# Side-chain changes in a minibinder against a site-specific integrase

The target is a site-specific integrase from Pseudomonadota, possibly a single domain of it.

Target sequence: MRSQRPNELGKSIERFFREYLPTLRGTSRHTIRNYRDALVLFLRFTSSQTAKAIEDLDLVDFTAKQVQDFLAFLEAERHNGVATRNARLAALHTFSRFLATEQPAYLAELQRVLVPTFLGT

Starting binder sequence: MTEEEKKEARKKAKEAIEADVKLEKKIFEFIEKNKDKLSAEEIGELYGILNQFWFNNVAPKIKQAAYQ

Co-folded model of the target and the binder:
Amino acid sequence: MRSQRPNELGKSIERFFREYLPTLRGTSRHTIRNYRDALVLFLRFTSSQTAKAIEDLDLVDFTAKQVQDFLAFLEAERHNGVATRNARLAALHTFSRFLATEQPAYLAELQRVLVPTFLGT
Amino acid sequence: MTEEEKKEARKKAKEAIEADVKLEKKIFEFIEKNKDKLSAEEIGELYGILNQFWFNNVAPKIKQAAYQ
């Protein structure tokens, strides 16, 4: 059954929440929960856009374009306030910075993820 | 190329990542303490400071460590 195979994106997400965030001291439970919620929403959006099951998403699916499309989705479909949109973007940026330490070959794409600016309105 | 060069590059990347983590913690703590006083724009600018630090100080060292 394909849904049970480990993949690099899934492994990185697990290490991010189990090891990276708790090890950094000072990452509050509130921040960890917010980051988890943001990533889950992003994965659901990406699953819908790519017609892949969430467990089949991998590093190839975590792209600057997908993040930009996700931000547009948040604005259009969910009517998120600027603060909520920025918090979700911050979660994706923090994960992208972590992922670059584990996947240096993907550094150029992950740097592009960091380009979208936070909204001020 | 050499094991010594690889070790030094990994050390520098680790130090840069640790500095980034310290900055992130300070910024997140400040936002948590002051979120009722900060505009969405101000909070976004603080997140931007994190990204700028990472672009300038962390990414080059990760690239150096991966060149091996």
């Amino acid at each position: 059954m394909r849904s049970q195979r480990p993949n690099e994106l899934g492994k990185s997400i697990e290490r991010f929440f189990r090891e990276y965030l708790p090890t950094l001291r000072g990452t509050s439970r509130h921040t960890i929960r917010n980051y988890r919620d943001a990533l889950v929403l992003f994965l659901r959006f990406t699953s819908s856009q790519t017609a892949k099951a969430i467990e089949d998403l991998d590093l190839v699916d975590f792209t600057a374009k997908q993040v930009q499309d996700f931000l547009a989705f948040l604005e259009a479909e969910r009517h998120n306030g600027v603060a909520t949109r920025n918090a979700r973007l911050a979660a994706l940026h923090t994960f992208s910075r972590f992922l670059a330490t584990e996947q240096p070959a993907y550094l150029a794409e992950l740097q592009r993820v960091l380009v979208p600016t936070f909204l001020g309105t | 190329m050499t094991e010594e060069e690889k070790k030094e590059a990994r050390k520098k990347a680790k130090e840069a990542i640790e500095a980034d983590v310290k900055l992130e913690k300070k910024i997140f703590e400040f936002i948590e303490k002051n979120k009722d006083k900060l505009s969405a724009e101000e909070i976004g600018e603080l997140y931007g400071i994190l990204n700028q630090f990472w672009f300038n100080n962390v990414a080059p060292k990760i690239k150096q460590a991966a060149y091996q």

All structures and binding effects described here are computed, not measured.

## The helices facing target Arg97

The first design makes the change D20E in binder helix 1, where Asp20 only grazes target Arg97. The D20E variant is predicted to be a stronger binder than the starting sequence and becomes the incumbent. Glu20 forms a salt bridge with Arg97, probably because its extra methylene brings the carboxylate within reach.

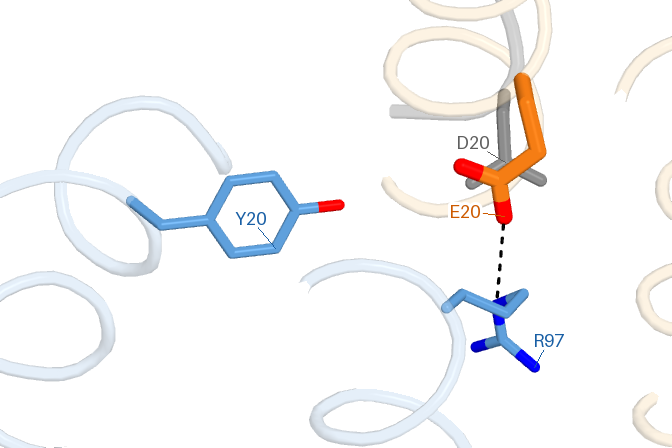
D20E beside target Tyr20 and Arg97, with the old side chain in gray, the new one in orange and target residues in blue. Throughout, dashed lines are the polar contacts of just the one model drawn; the discussion ignores those that don't recur across predictions.

L50Y replaces a helix 2 leucine that rests against target Arg97. Carrying L50Y, the binder is expected to attach less firmly, and the change is dropped. Tyr50 still meets Arg97, but the salt bridge from binder Glu20 disappears, as does the packing of binder Asn51 against target Leu114. The larger ring may disturb its neighbors.

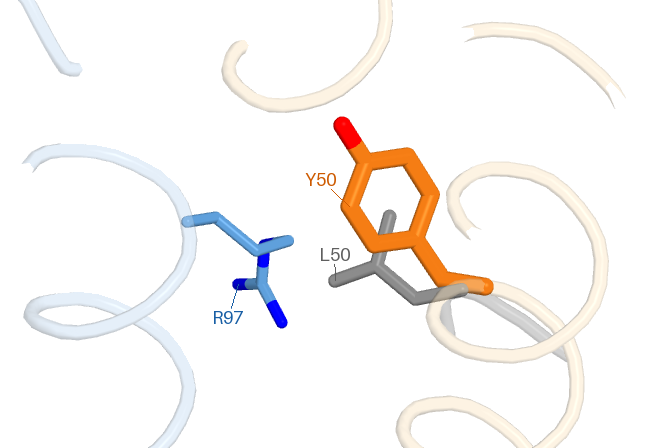
L50Y with target Arg97.

E24I removes a helix 1 glutamate that hydrogen-bonds to target Thr94 and forms a salt bridge with Arg97. If E24I is engineered into the binder, the target is predicted to find it a far looser partner, so Glu24 stays. The variant cannot be placed reliably on the target. Isoleucine can make neither polar interaction, which suggests that the carboxylate helps to anchor the complex.

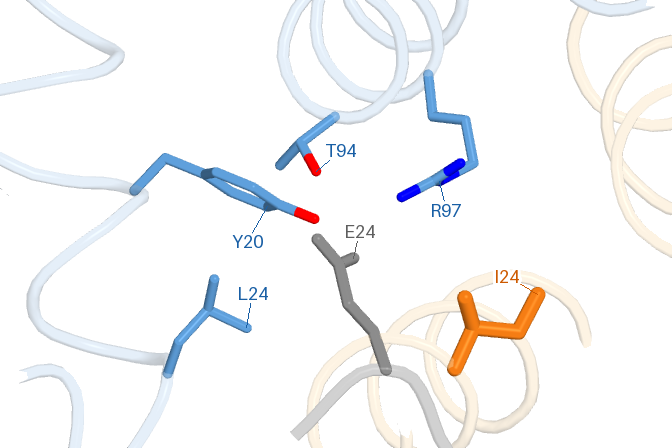
E24I laid onto the earlier design's pose, with target Tyr20, Leu24, Thr94 and Arg97.

## Along binder helix 2

F55L alters a phenylalanine lying against target Gln111, Leu114 and Val115. Its computed effect on binding, judged against the incumbent, is an improvement, and it is carried forward. Leu55 keeps Gln111 and Leu114 but gives up Val115, and the hydrogen bond from binder Glu24 to target Thr94 is among the losses elsewhere. The contacts do not explain the gain, although a smaller side chain may fit more easily.

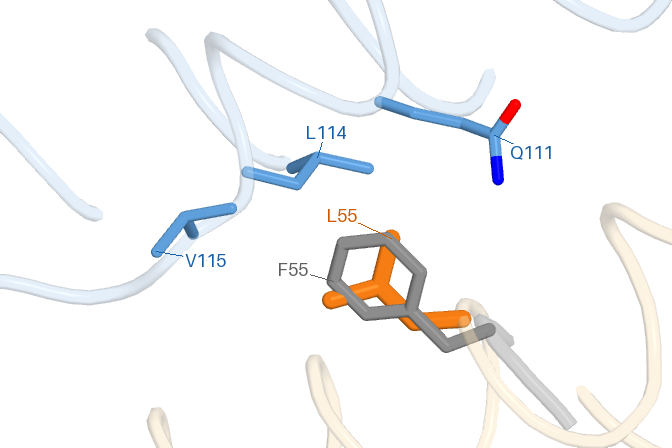
F55L with target Gln111, Leu114 and Val115.

K63I replaces a lysine that leans on target Leu107. Swapped into the incumbent, the change impairs predicted binding and is discarded. Ile63 touches the same leucine, so the contacts offer no clear cause. Lysine may suit the site because it combines a flexible hydrocarbon stem with a tip that can face water.

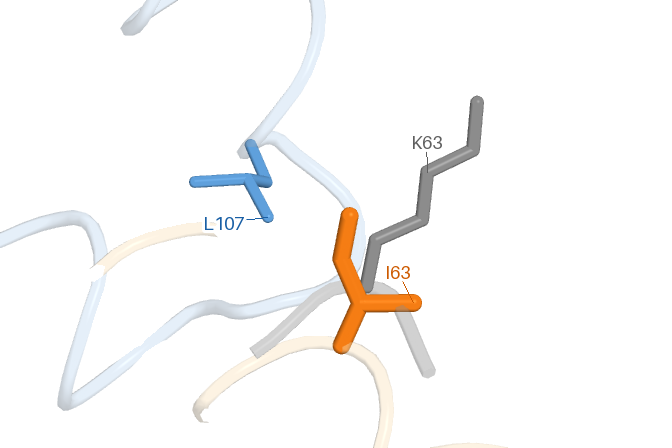
K63I with target Leu107.

G44L adds a side chain where the binder's glycine just brushes target Phe118. On this prediction, G44L would make binding weaker, and Gly44 remains. Leu44 reaches target Asn86 and Phe118, but binder Leu50 leaves Arg97 and binder Asn51 loses its hydrogen bond to the backbone of target Leu114. The added bulk may nudge the helix out of position.

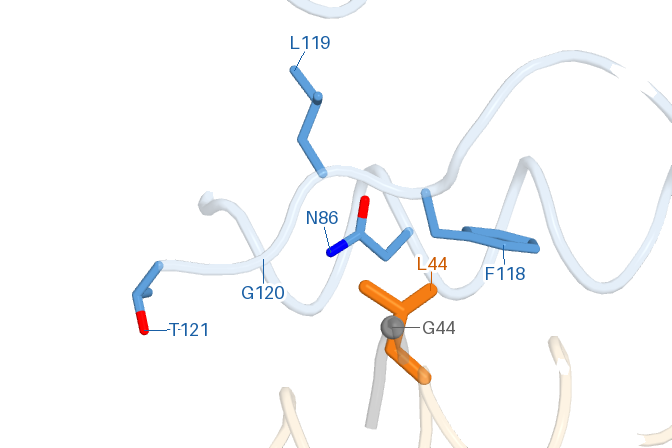
G44L with target Asn86, Phe118, Leu119, Gly120 and Thr121.

N51L replaces an asparagine that hydrogen-bonds to target His93, Arg97 and the Leu114 backbone, and also packs against His93 and Leu114. The variant is modelled as a much weaker binder than the incumbent and is set aside. Leu51 retains only the packing with Leu114. Leucine is similar in size but cannot form side-chain hydrogen bonds, so the amide is probably what this site needs.

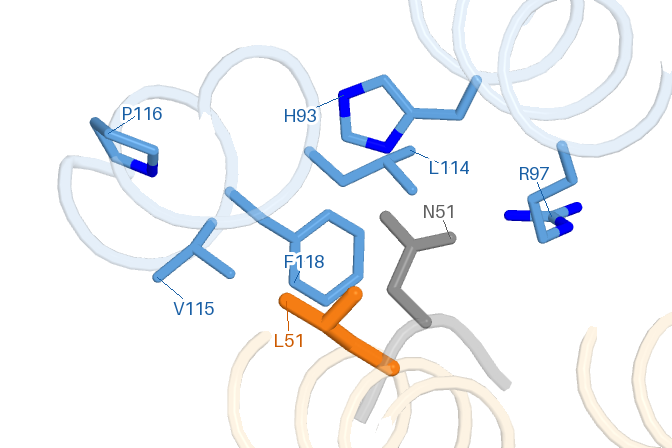
N51L with target His93, Arg97, Leu114, Val115, Pro116 and Phe118.

## Helix 1 and its neighbors around the target arginines

E24K reverses the charge of a glutamate that, in the incumbent, forms salt bridges with target Arg25 and Arg97. With E24K, the binder is expected to attach far less firmly, and the incumbent stands. Lys24 hydrogen-bonds to target Tyr20 and touches target Leu24, but it puts a positive charge near Arg97, which also loses its hydrogen bond with binder Asn51. Repulsion probably adds to the cost of removing the acid.

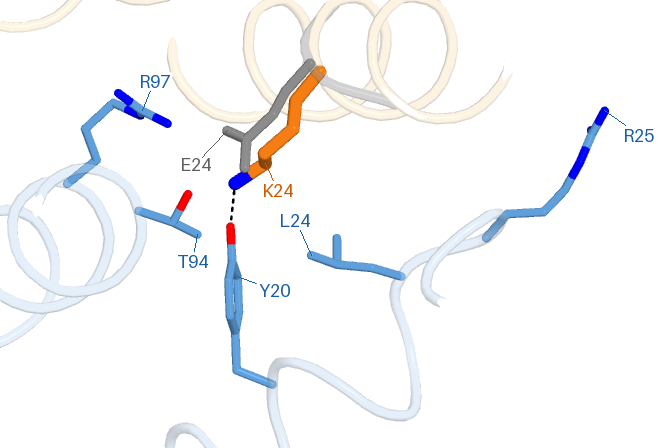
E24K with target Tyr20, Leu24, Arg25, Thr94 and Arg97.

E20M+I62V changes both the glutamate paired with target Arg97 and an isoleucine resting on target Leu107. The target is predicted to find this design an essentially unchanged partner, and neither change is kept. Met20 lies along Arg97, while Val62 only skims target Ala100, Thr101 and Leu107. The salt bridge at position 20 may be replaceable, though the effects of the two changes could also cancel.

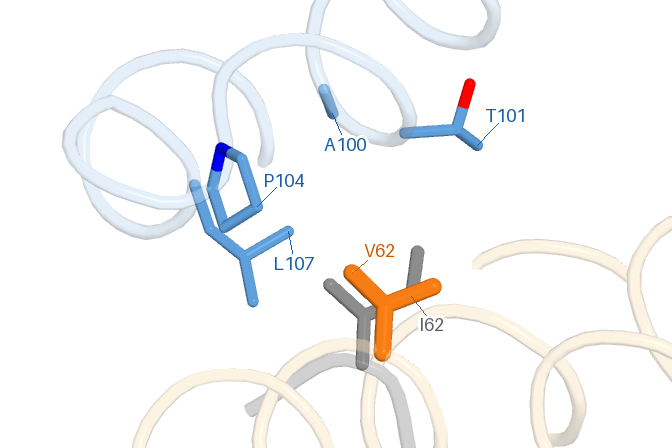
I62V with target Ala100, Thr101, Pro104 and Leu107.

E20L+Y47D removes the same salt bridge and replaces a tyrosine that contacts target Ala90 and Phe118. The computed effect on binding is a large reduction, so the pair is dropped. Leu20 rests on Arg97. Asp47 keeps the tyrosine's contacts and adds a hydrogen bond to target His93 and a salt bridge with Arg97, while binder Asn51 loses its bond to the Leu114 backbone. Partly burying a carboxylate may cost more than these new bonds return, but neither change is tested alone.

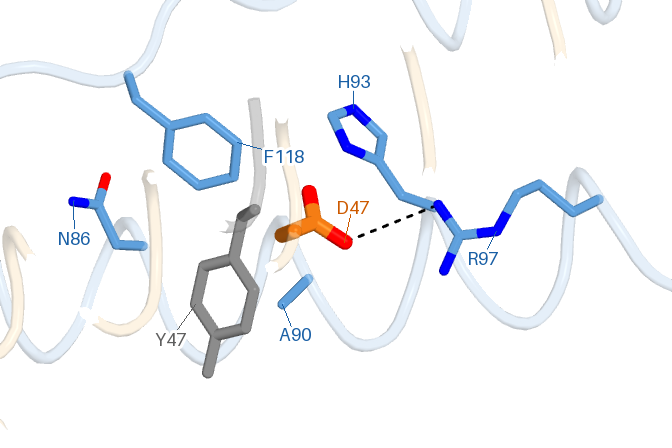
Y47D with target Asn86, Ala90, His93, Arg97 and Phe118.

E20P+L50V changes two binder residues that meet target Arg97, the glutamate through its charge and the leucine through packing. Introduced into the incumbent, the pair impairs modelled binding and is not retained. Pro20 has no stable target contact, and Val50 hardly reaches Arg97. Proline may distort helix 1 and valine may be too short, but their contributions cannot be separated.

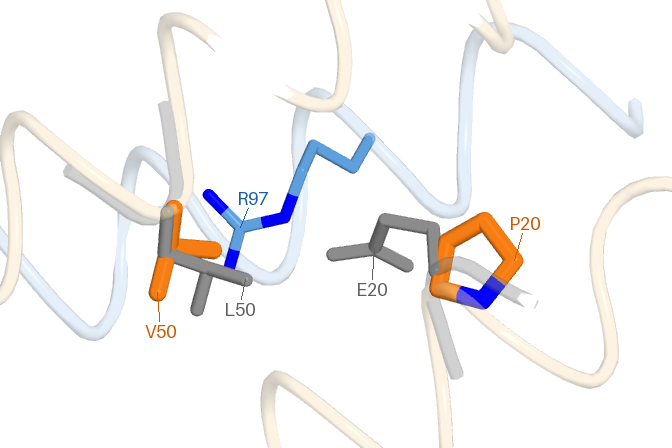
L50V and E20P with target Arg97.

## Near target Phe118 and Tyr35

Y47R+N56Q replaces the tyrosine against target Ala90 and Phe118, along with an asparagine that has no lasting target contact. On this prediction, the pair would make binding stronger, and it forms the new incumbent. Arg47 keeps both contacts, plausibly through its long stem and flat guanidinium group, and Gln56 remains off the interface. Binder Val21 gains contact with target Tyr20, while Asn51 loses its bond to the target backbone. These shifts do not clearly explain the gain or assign it to either change.

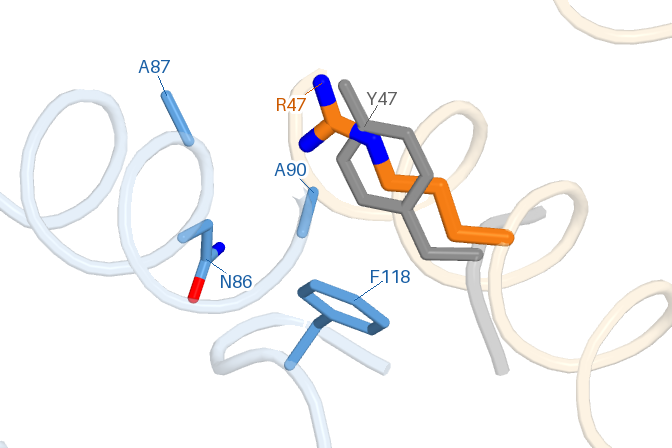
Y47R with target Asn86, Ala87, Ala90 and Phe118.

G44M+K63L changes the glycine near target Phe118 and the lysine on target Leu107. This variant is a weaker predicted binder than the incumbent and is discarded. Met44 contacts target Asn86, Leu63 still meets Leu107, and binder Arg47 parts from Phe118. Crowding at position 44 is plausible, but both positions have already fared worse with a hydrophobic replacement, so either could be responsible.

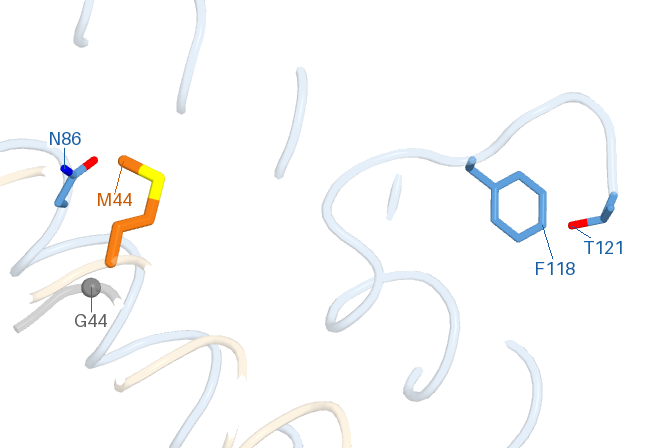
G44M with target Asn86, Phe118 and Thr121.

E20S+F28N replaces the glutamate paired with target Arg97 and a phenylalanine now lying against target Leu24. Carrying both changes, the binder is expected to attach more firmly, and this design becomes the incumbent. Ser20 makes no persistent target contact, and Asn28 only grazes target Tyr35. The contacts do not account for the improvement, and neither change can be credited alone. The salt bridge at position 20 appears dispensable in this setting.

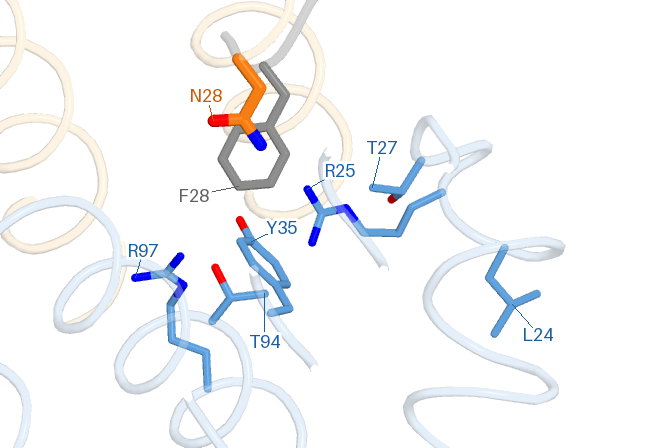
F28N with target Leu24, Arg25, Thr27, Tyr35, Thr94 and Arg97.

## The middle of helix 1 and the C-terminal region

E24W+K63L replaces the glutamate bonded to target Thr94 and Arg97, together with the lysine on target Leu107. With these changes built in, the target is predicted to find the binder a far looser partner, and the incumbent is kept. No reliable binding arrangement emerges. Loss of the acid is the likely main cause, given E24I and E24K, although the bulky indole and Leu63 may contribute.

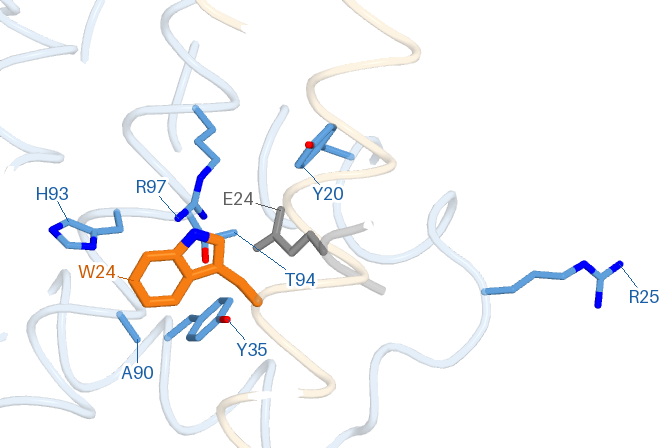
E24W with target Tyr20, Arg25, Tyr35, Ala90, His93, Thr94 and Arg97.

I62F+Y67W alters an isoleucine against target Thr101 and Leu107, and a loop tyrosine that hydrogen-bonds to the backbone of target Pro104 and Ala105. The modelled effect on binding is a large reduction, and both changes are dropped. Phe62 keeps only Thr101, and Trp67 finds no stable contact. A poor fit for the phenyl ring, loss of the tyrosine hydroxyl, or both could explain the result.

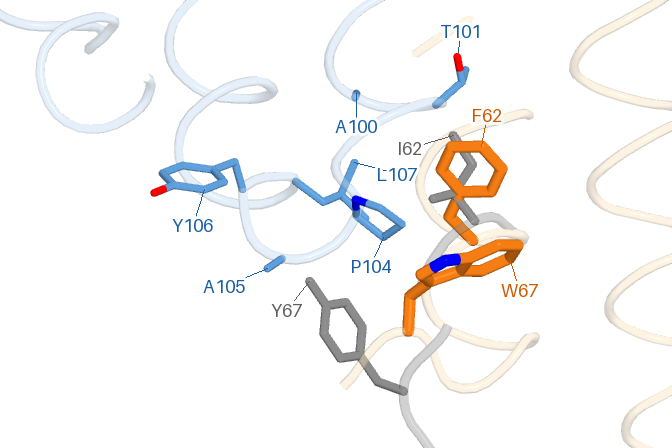
I62F and Y67W with target Ala100, Thr101, Pro104, Ala105, Tyr106 and Leu107.

E24D+L55I shortens the acid bonded to target Thr94 and Arg97 and reshapes the leucine against target Gln111 and Leu114. Swapped into the incumbent, the pair leaves predicted binding about the same and is not adopted. Asp24 keeps the Arg97 salt bridge without the Thr94 bond, and Ile55 keeps only Leu114. Set beside the other replacements at position 24, this suggests that negative charge matters more than exact length.

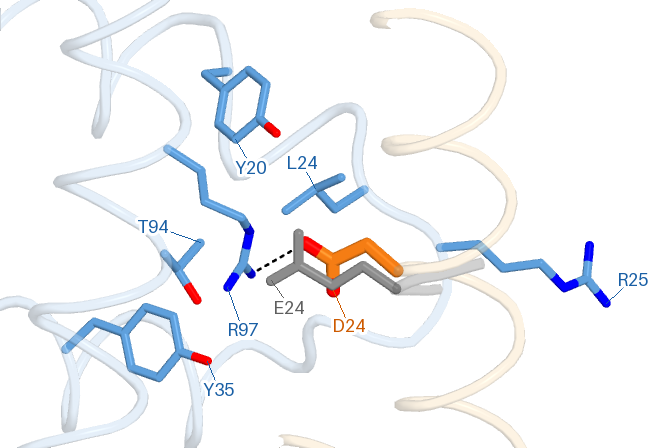
E24D with target Tyr20, Leu24, Arg25, Tyr35, Thr94 and Arg97.

K25D+Q64K replaces a binder lysine that just brushes target Arg25 and a glutamine with no consistent target contact. On this prediction, the pair would make binding stronger, and it is carried forward. Asp25 forms a salt bridge with Arg25, while Lys64 stays off the interface. Exchanging a like charge for an opposite one is a plausible cause, though K25D is not tested alone.

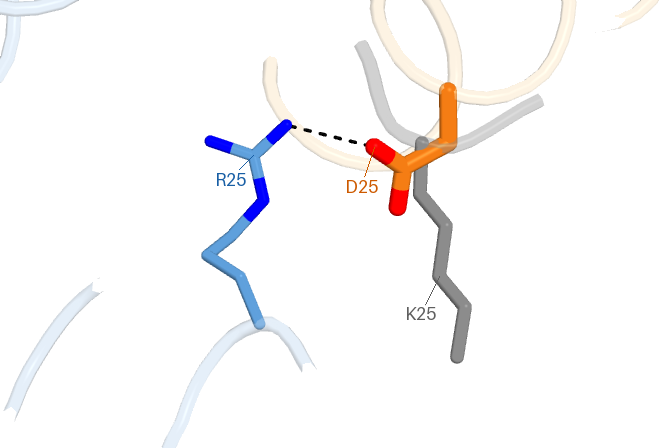
K25D with target Arg25.

## The complex and the target's preferences

The best design overall carries D20S+K25D+F28N+Y47R+F55L+N56Q+Q64K. It is predicted to bind far better than the starting sequence, and its interface is modelled with confidence.

Final binder sequence: MTEEEKKEARKKAKEAIEASVKLEDKINEFIEKNKDKLSAEEIGELRGILNQFWLQNVAPKIKKAAYQ

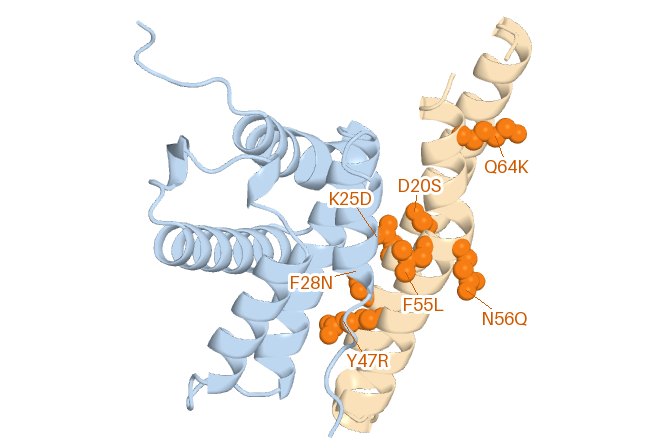
The final complex, with the target in pale blue, the binder in pale orange and side chains that differ from the start as orange spheres.

The predictions favor a polar center built around target Arg97. Binder position 24 needs an acid, with glutamate reaching target Arg25, Thr94 and Arg97, and an acid at position 25 also appears to suit Arg25. Binder Asn51 supplies hydrogen bonds to target His93, Arg97 and the Leu114 backbone. Small polar residues are acceptable at binder positions 20 and 28.

Around this center, the predictions favor moderate packing: binder Leu50 against Arg97, Leu55 against target Gln111 and Leu114, Ile62 against Thr101 and Leu107, Lys63 against Leu107, and Arg47 against Ala90 and Phe118. Binder Trp54 spans target Arg97, Ala100, Leu107 and Leu114, but it is never varied, so its importance is inferred from contacts alone.

The clearest things to avoid are a nonacidic residue at binder position 24 and loss of the amide at 51. The predictions also disfavor bulk at 44, tyrosine at 50 and isoleucine at 63. Aspartate at 47, proline at 20 and larger aromatics at 62 and 67 are suspect, though each is seen only alongside another change.